Mutational analysis of a nanobody designed against NADPH-dependent 7-cyano-7-deazaguanine reductase

The target is NADPH-dependent 7-cyano-7-deazaguanine reductase, an enzyme of queuosine biosynthesis. The site is a largely acidic surface formed by its N-terminal loop, two helical segments and neighbouring strands.

Target sequence: MTTRKESELEGVTLLGNQGTNYLFEYAPDVLESFPNKHVNRDYFVKFNCPEFTSLCPKTGQPDFATIYISYIPDEKMVESKSLKLYLFSFRNHGDFHEDCMNIIMNDLIELMDPRYIEVWGKFTPRGGISIDPYTNYGKPGTKYEKMAEYRMMNHDLYPETIDNR

Starting nanobody sequence: QVQLVESGGGLVQAGGSLRLSCAASGRTSSLRLMGWFRQAPGKERESVAAIYRITRTTHYADSVKGRFTISRDNSKNTVYLQMNSLKPEDTAVYYCAAREPRTIDNSGPLEYWGQGTQVTVSS

Computed backbone of the complex, before any changes:
């Protein structure tokens, strides 16, 4: 028997309908995919997301970042308006900077099953320190897994657009 | 278009174990999340465990952490719930559920539910 139910398995409802704390909810269910029409070749799609905001888990203060999401699609691509709404849902999500980048990457992996994906956050300094997490993934057992290793080893820790003169 | 069939329920003494299975058929390659819910008589349905398709990330209700294990075999489109150290409080109808992500051209249901399987834990 298949019974249609609203969103009980995802986001707010996955952990139960029993009185969730909405201050820490993000909305992975808004993510929407569409077909890749060019499956026979590799190409990057890059999203530059300069308005990312999340909450500091210790202070409750907002953290601001620019997020770079780059992926090589397989059969599915993420719809850009839905990605925008998804990223905005983090404004009330209280997680560390590193965890947010990994959460974003994992949610996009589950949406699209991409050949390759990387997520790079550049957070505004807090207390004199900025934290720039980088995470990536290539489909296991494929050349993209090796690409992920290579790009991790060669990730530019001193990009020319920061204070490294 | 997606059907879920549970099996493995039954009667077991407290402290015992059961393994539930849920086989998915139909258009299963898009089932991003699969999991288990349960409903005891006179109580509201509650989530038990869930597992993602690709990253294999799992979630458990606090009441079952350490006792229950969810796993998934994508080649068979089957999710399993290994239930150990069963308590009378675990007595319920267990439902398999699955969810696919939104797509721009999908007008069908995004959530699918099985018929449920009875688990009874006697004292």
């Amino acid at each position: 028997m298949t019974t249609r139910k609203e969103s009980e398995l995802e986001g707010v409802t996955l952990l139960g309908n029993q009185g969730t704390n909405y201050l820490f909810e993000y909305a992975p269910d808004v993510l929407e995919s569409f077909p890749n029409k060019h499956v026979n070749r590799d190409y990057f799609v890059k999203f530059n997301c300069p308005e990312f905001t999340s909450l500091c888990p210790k202070t409750g203060q907002p953290d601001f970042a620019t997020i770079y999401i780059s992926y090589i699609p397989d059969e599915k691509m993420v719809e850009s308006k839905s990605l925008k709404l998804y990223l905005f849902s983090f404004r009330n999500h209280g997680d560390f900077h590193e965890d947010c980048m990994n959460i974003i990457m994992n949610d996009l992996i589950e949406l699209m099953d991409p050949r390759y994906i990387e997520v790079w956050g550049k957070f505004t300094p807090r207390g004199g320190i900025s934290i720039d997490p980088y995470t990536n993934y290539g489909k296991p057992g494929t050349k993209y897994e090796k690409m992920a290793e290579y790009r991790m080893m060669n990730h530019d820790l001193y990009p020319e657009t920061i204070d490294n003169r | 278009q997606v059907q879920l069939v549970e099996s493995g329920g039954g009667l077991v003494q407290a402290g015992g174990s059961l393994r539930l299975s849920c086989a998915a058929s139909g258009r299963t390659s898009s089932l991003r999340l699969m999991g288990w819910f349960r409903q005891a008589p006179g109580k509201e349905r509650e989530s038990v465990a869930a597992i993602y398709r690709i990253t294999r990330t799992t979630h458990y209700a606090d009441s079952v952490k350490g006792r229950f294990t969810i796993s998934r075999d994508n080649s068979k489109n089957t999710v399993y719930l290994q239930m150990n150290s069963l308590k009378p409080e675990d007595t319920a109808v267990y439902y398999c559920a699955a969810r696919e992500p939104r797509t721009i051209d999908n007008s069908g249901p995004l959530e699918y539910w099985g018929q449920g399987t009875q688990v009874t834990v006697s004292s």

Initially, the binder's CDR2 loop lies against the target helix bearing Asn106, Ile109 and Glu110, while CDR3 reaches target Leu9, Asp29 and the strand at Ser33. All structures and binding outcomes described here are computed, and none has been measured. Each trial mutates the template, meaning the best design so far, and is compared with it.

(1) The R32N/L33I/R53P/I104D variant will presumably bind far more weakly than the template. It cannot be placed reliably, so only the old contacts offer clues. Binder Arg32 in CDR1 forms a salt bridge with target Asp29, and binder Ile104 in CDR3 rests against target Phe34. The mutations remove that positive charge and bring an acid to a nonpolar contact. Proline at binder position 53 also cannot donate a backbone hydrogen bond to target Glu110.

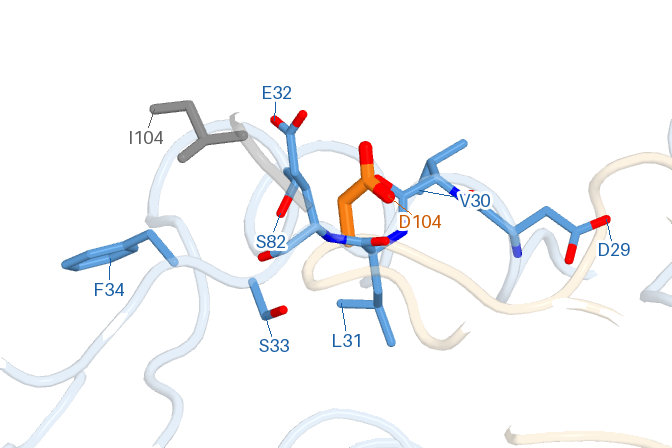
I104D is overlaid on the earlier pose, with the old side chain gray, the new one orange and target residues, including Glu32, Ser33 and Phe34, blue. Dashes in these pictures mark polar contacts in a single prediction; the text follows the consensus of the predictions, so the two can differ.

(2) Built from the template, T57I/I104V is predicted to be the stronger binder and is carried forward. In CDR2, Ile57 reaches target Asn106, where threonine had no lasting contact. Binder Val104 keeps the backbone hydrogen bond with target Ser33 and the contact with Phe34, adding target Glu79 as the binder moves. Either mutation could supply the gain.

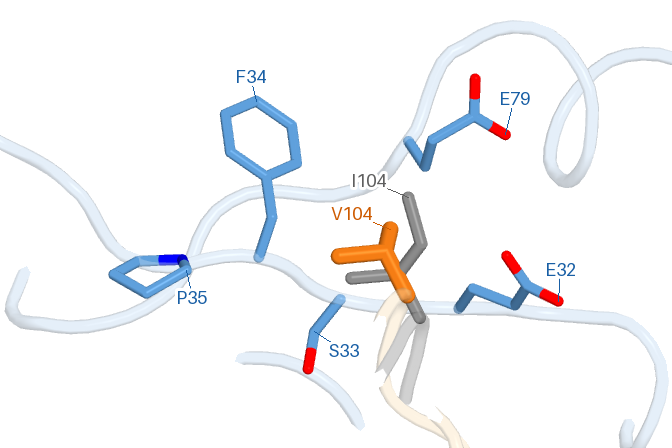
I104V is shown beside target Ser33, Phe34 and Glu79.

(3) Per the model, T55V/E111V probably lowers affinity. In CDR2, Val55 preserves threonine's packing and backbone hydrogen bond but lacks the hydroxyl that bonds to target Glu110, a plausible cost. In CDR3, Val111 gives up only glancing contacts with the target's N-terminal loop. Binder Arg32 also leaves target Asp29 and approaches the like charge of target Lys76.

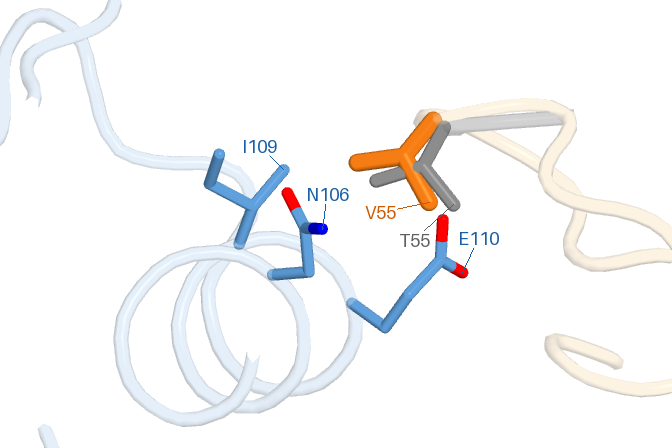
T55V is shown with target Asn106, Ile109 and Glu110.

(4) The S30D/S107G/L110I/E111A variant is expected to bind more strongly, and it becomes the template. In CDR1, Asp30 forms a salt bridge with target Lys76, where serine had no partner. The mutated CDR3 residues make no persistent contact, although removing binder Glu111 may ease repulsion from target Glu6 and Glu8. The new bridge is an attractive but unisolated explanation, and the gain comes despite binder Arg32 losing target Asp29 and binder Val104 losing target Glu79.

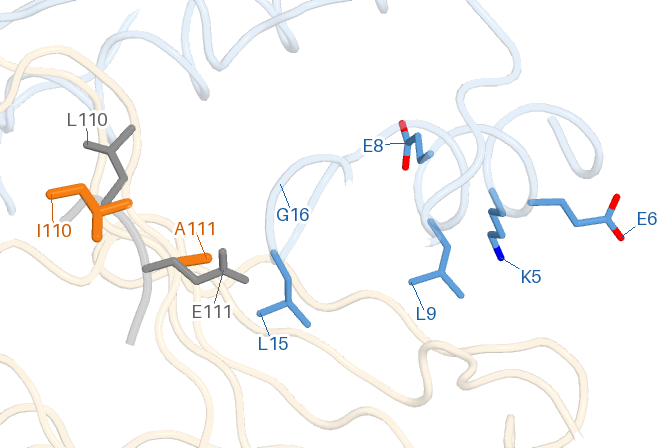
E111A and L110I are shown near target Lys5, Glu6, Glu8 and Leu9.

(5) Derived from this template, R99N/P109S is the weaker binder in the prediction. Both positions lie in CDR3. Arg99 forms a salt bridge with target Asp29, bonds to the backbone of target Thr13 and lies along Thr13 and Leu14, whereas the shorter, neutral asparagine only grazes the latter pair. Binder Ser109 loses proline's contact with Asp29. Binder Arg32 regains its bridge to that aspartate, apparently without compensating.

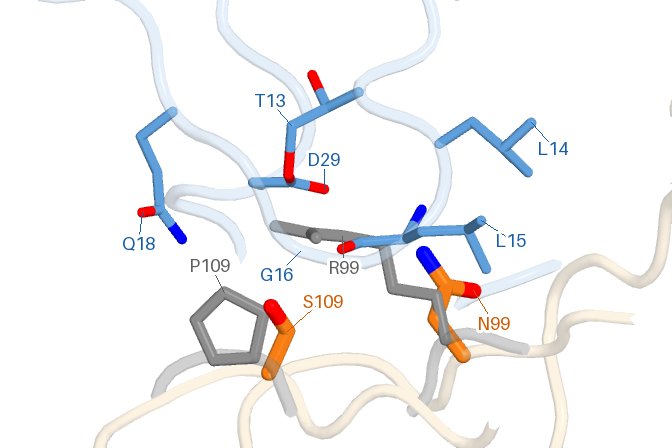
R99N and P109S are shown with target Thr13, Leu14, Gly16 and Asp29.

(6) According to the model, R32Y/Y52E/I57L/A111G probably lowers affinity sharply. No dependable complex emerges. In the template, binder Arg32 pairs with target Asp107, and both it and binder Tyr52 lean on target Glu110. Removing a positive charge and adding a negative one beside these acids could be repulsive, though the other mutations may contribute.

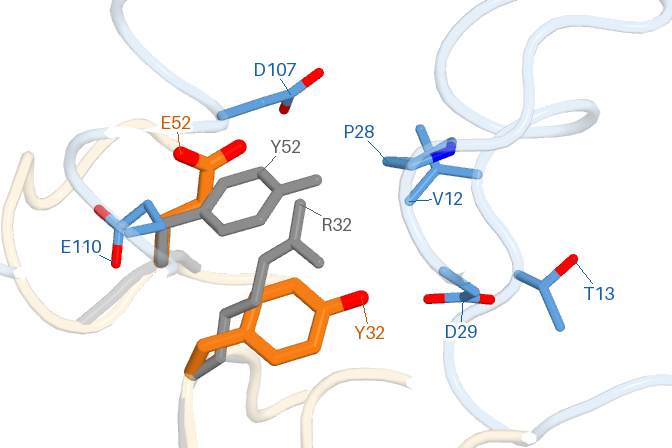
R32Y and Y52E are overlaid on the earlier pose near target Asp29, Asp107 and Glu110.

(7) The I54N/P109Y variant is expected to bind much more weakly than the template. Its placement is uncertain. Ile54 in CDR2 normally fits against target Ile109, Glu110 and Asp113, and polar asparagine may fill that space poorly. Tyrosine may also be too bulky where binder Pro109 meets target Asp29.

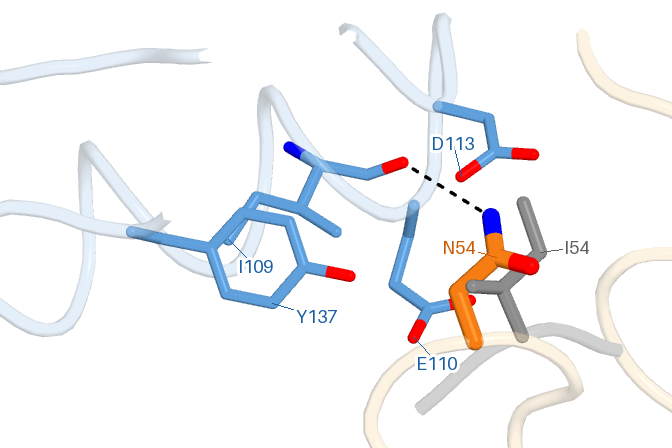
I54N is shown with target Ile109, Glu110, Asp113 and Tyr137.

(8) Made from the template, R56G/I110L is computed to be the stronger binder and replaces it. CDR2 position 56 only brushes target Glu110 before and after, while CDR3 position 110 returns to its original leucine and remains out of contact. The binder resettles, and its Arg102 gains a hydrogen bond to the backbone of target Val30. Contacts at the mutated positions do not explain the gain, though glycine may let CDR2 relax.

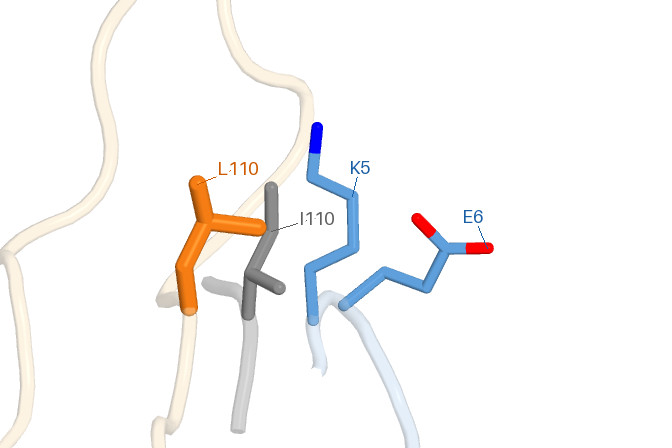
I110L is shown near target Lys5 and Glu6.

(9) The model suggests that P109R/Y112F lowers affinity. Binder Arg109 keeps contact with target Asp29 and adds a salt bridge to it. However, Phe112 in CDR3 loses tyrosine's contact with target Thr3, and binder Arg102 loses its bond to target Val30. An added charge pair therefore need not improve the interface as a whole.

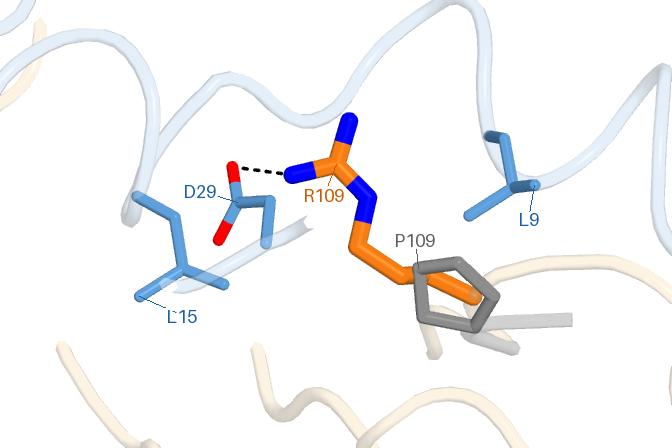
P109R is shown with target Leu9, Leu15 and Asp29.

(10) Far weaker binding is predicted for R32P/A111G. In the present template, binder Arg32 lies against target Glu110 and hydrogen-bonds to its backbone. Proline cannot donate that bond and scarcely reaches the residue. Binder Gly111 loses a faint contact with target Arg4, and binder Pro101 leaves target Leu111. A new salt bridge from binder Arg53 to target Asp113 seems insufficient to offset these losses.

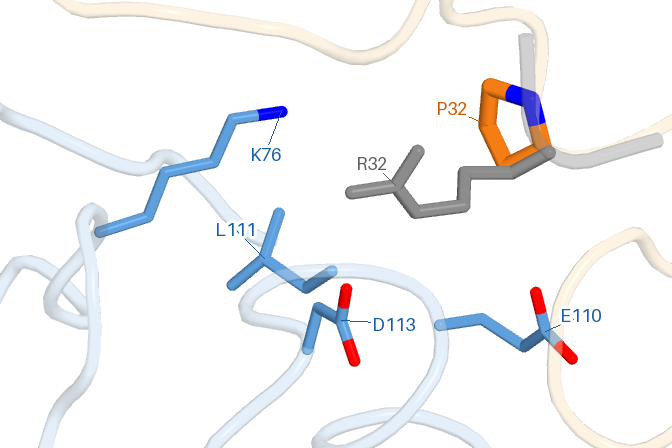
R32P is shown with target Lys76, Glu110, Leu111 and Asp113.

(11) Built from the same template, R32K/I54Y/I57L/V104L is predicted to be much the weaker binder. It has no reliable binding geometry. Lysine preserves charge, and the leucines remain nonpolar at positions facing target Asn106 and Phe34, but all change shape. Tyrosine adds considerable bulk beside target Ile109. A poor steric fit is plausible but cannot be assigned to one mutation.

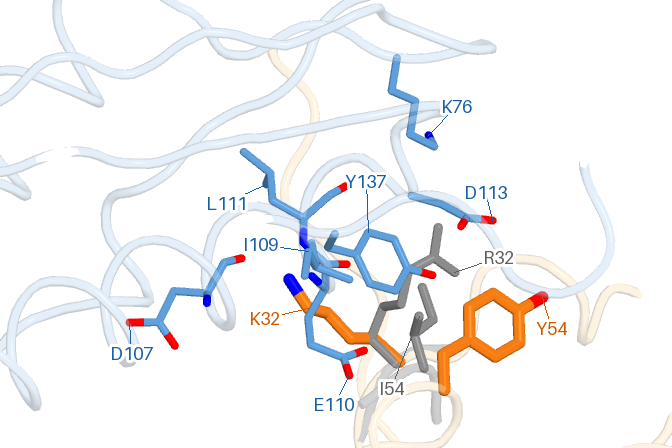
R32K and I54Y are overlaid on the earlier pose near target Ile109, Glu110 and Asp113.

(12) Per the model, T55K/G56F probably reduces affinity greatly. Binder Lys55 hydrogen-bonds to target Asn106 and reaches target Tyr137, but forfeits threonine's side-chain bond to target Glu110, as valine did in trial 3. Binder Phe56 only skims Glu110, so it adds little contact while possibly removing useful backbone freedom.

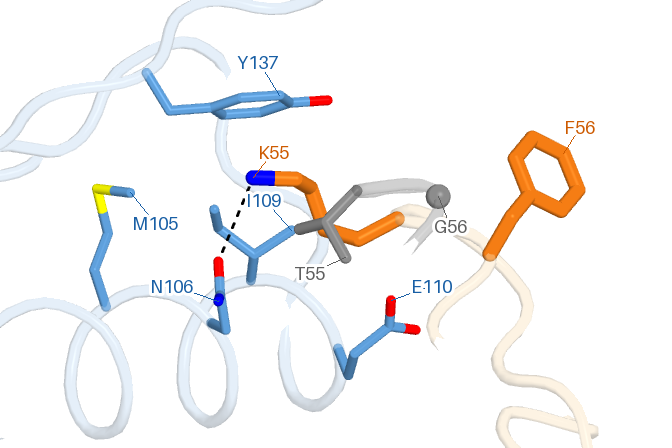
T55K and G56F are shown with target Asn106, Ile109, Glu110 and Tyr137.

(13) The L33I/P109V variant is expected to show far weaker binding than the template. CDR1 position 33 stays out of contact, and binder Val109 meets target Asp29 as proline did, so the local contacts do not explain the drop. Elsewhere, binder Pro101 and Arg102 lose their contacts with target Leu111 and Val30, respectively, suggesting altered loop shape.

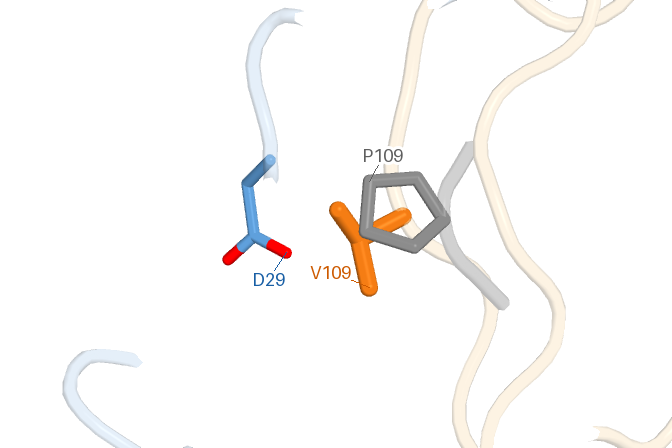
P109V is shown beside target Asp29.

(14) Derived from the template, L33Y/A111H is modelled as the weaker binder. Binder Tyr33 newly reaches target Leu9, and binder His111 grazes target Arg4, Lys5 and Glu6, where alanine grazed only Arg4. These added contacts do not account for the decline, which may instead reflect the accompanying movement of the binder.

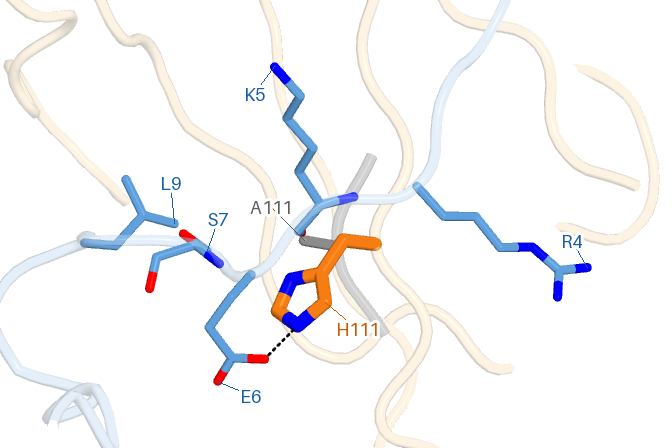
A111H is shown with target Arg4, Lys5, Glu6 and Leu9.

(15) In the model, L33V/Y112Q probably causes a large fall in affinity. Binder Val33 gains contact with target Leu14, but binder Gln112 loses target Thr3, as phenylalanine did in trial 9. The binder also moves, separating its Pro101 from target Leu111. Either mutation could be responsible.

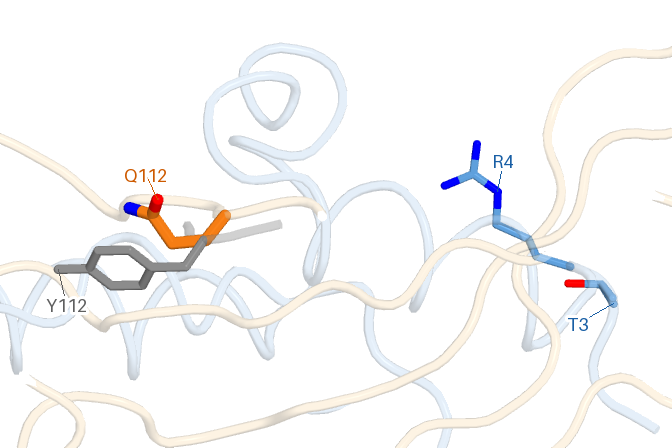
Y112Q is shown near target Thr3 and Arg4.

(16) The L33D/P109R variant is predicted to bind far more weakly. Neither new side chain holds a target contact, so the Arg109 bridge of trial 9 does not recur. Binder Arg32 trades its bond with target Glu110 for a bridge to target Asp29, while binder Asp30 and Pro101 lose target Lys76 and Leu111. A charge replacing binder Leu33 may disturb the packing that supports CDR1.

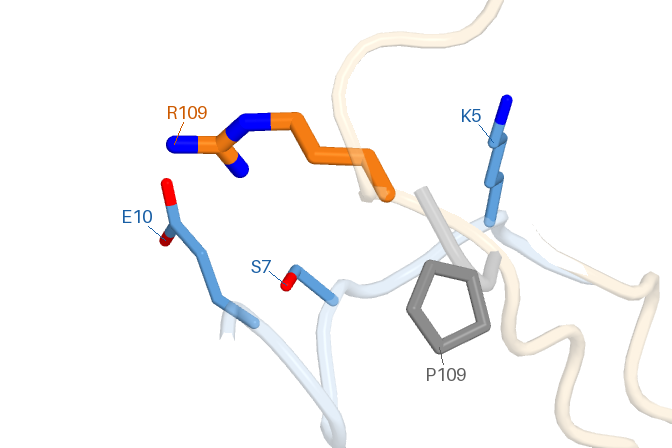
P109R is shown near target Lys5, Ser7 and Glu10, with the old binder overlaid on the new pose.

(17) Made from the template, R32H/Y112Q is computed to be much the weaker binder. Binder His32 still touches target Glu110 but no longer bonds to its backbone, and binder Gln112 again loses target Thr3. As in trial 10, a salt bridge appears between binder Arg53 and target Asp113 without rescuing the variant.

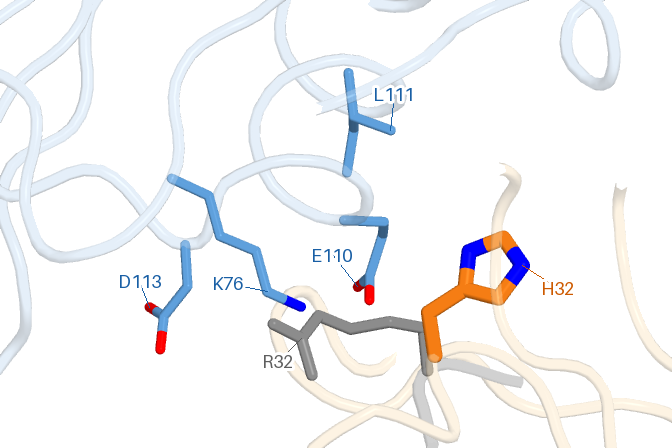
R32H is shown with target Lys76, Glu110, Leu111 and Asp113.

(18) Per the model, I54R/R99L/L110N/A111W probably lowers affinity severely. The complex is too uncertain to reveal new contacts. Arginine puts a long, charged chain where binder Ile54 nestles against target Ile109, and leucine cannot preserve the salt bridge from binder Arg99 to target Asp29. Binder positions 110 and 111 have little contact to lose, though indirect effects remain possible.

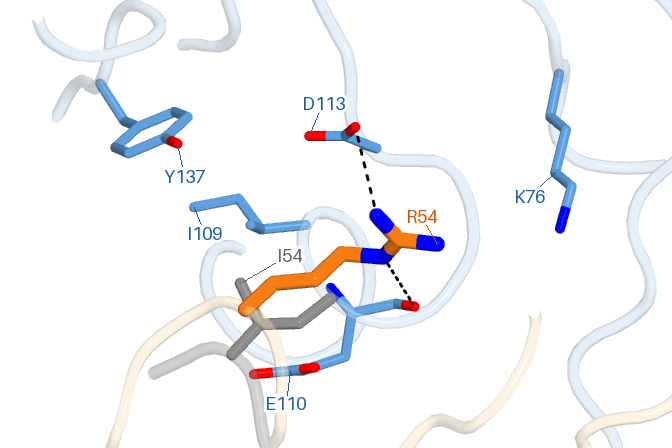
I54R is shown with target Ile109, Glu110, Asp113 and Tyr137.

The best design overall is that of trial 8, which carries S30D/R56G/T57I/I104V/S107G/E111A relative to the start. It is predicted to bind far more strongly than the starting nanobody, with moderate confidence in the modelled interface.

Final sequence: QVQLVESGGGLVQAGGSLRLSCAASGRTSDLRLMGWFRQAPGKERESVAAIYRITGITHYADSVKGRFTISRDNSKNTVYLQMNSLKPEDTAVYYCAAREPRTVDNGGPLAYWGQGTQVTVSS

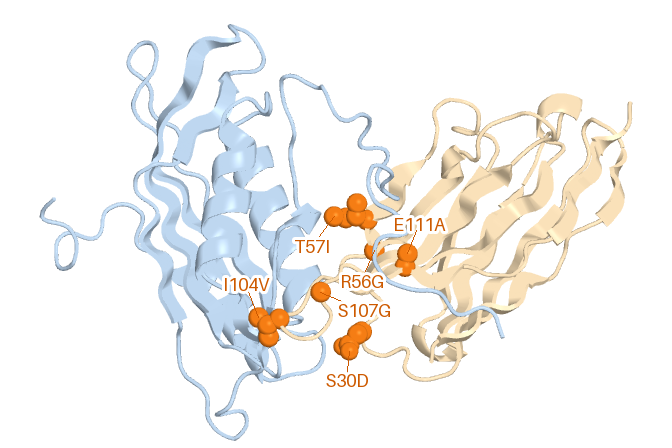
The final complex is shown with the target pale blue, the binder pale orange and side chains that differ from the start as orange spheres.

The predictions favor a binder that grips the target helix around Glu110. On the binder, this involves a branched nonpolar Ile54, a hydroxyl-bearing Thr55, an aromatic Tyr52 and a long hydrogen-bond donor in Arg32, with flexible Gly56 and nonpolar Ile57 alongside. Complementary charges flank this patch, as binder Asp30 pairs with target Lys76 and binder Arg99 with target Asp29. In CDR3, Arg102 and a compact, nonpolar Val104 make backbone hydrogen bonds with target Ser33, and the arginine also bridges to target Glu32. Binder Pro101, Pro109 and Tyr112 add packing against target Leu111, Asp29 and Thr3, respectively.

The predictions disfavor variants with polar or bulky replacements for binder Ile54, without the Thr55 hydroxyl, or with acids at binder positions 52 and 104. Every variant replacing binder Arg32, Leu33, Arg99, Pro109 or Tyr112 also fares worse, even though Leu33 makes almost no target contact. Because the mutations always come in groups, these preferences are inferences. Together they favor preserving loop shape and existing hydrogen bonds over adding contacts at their expense.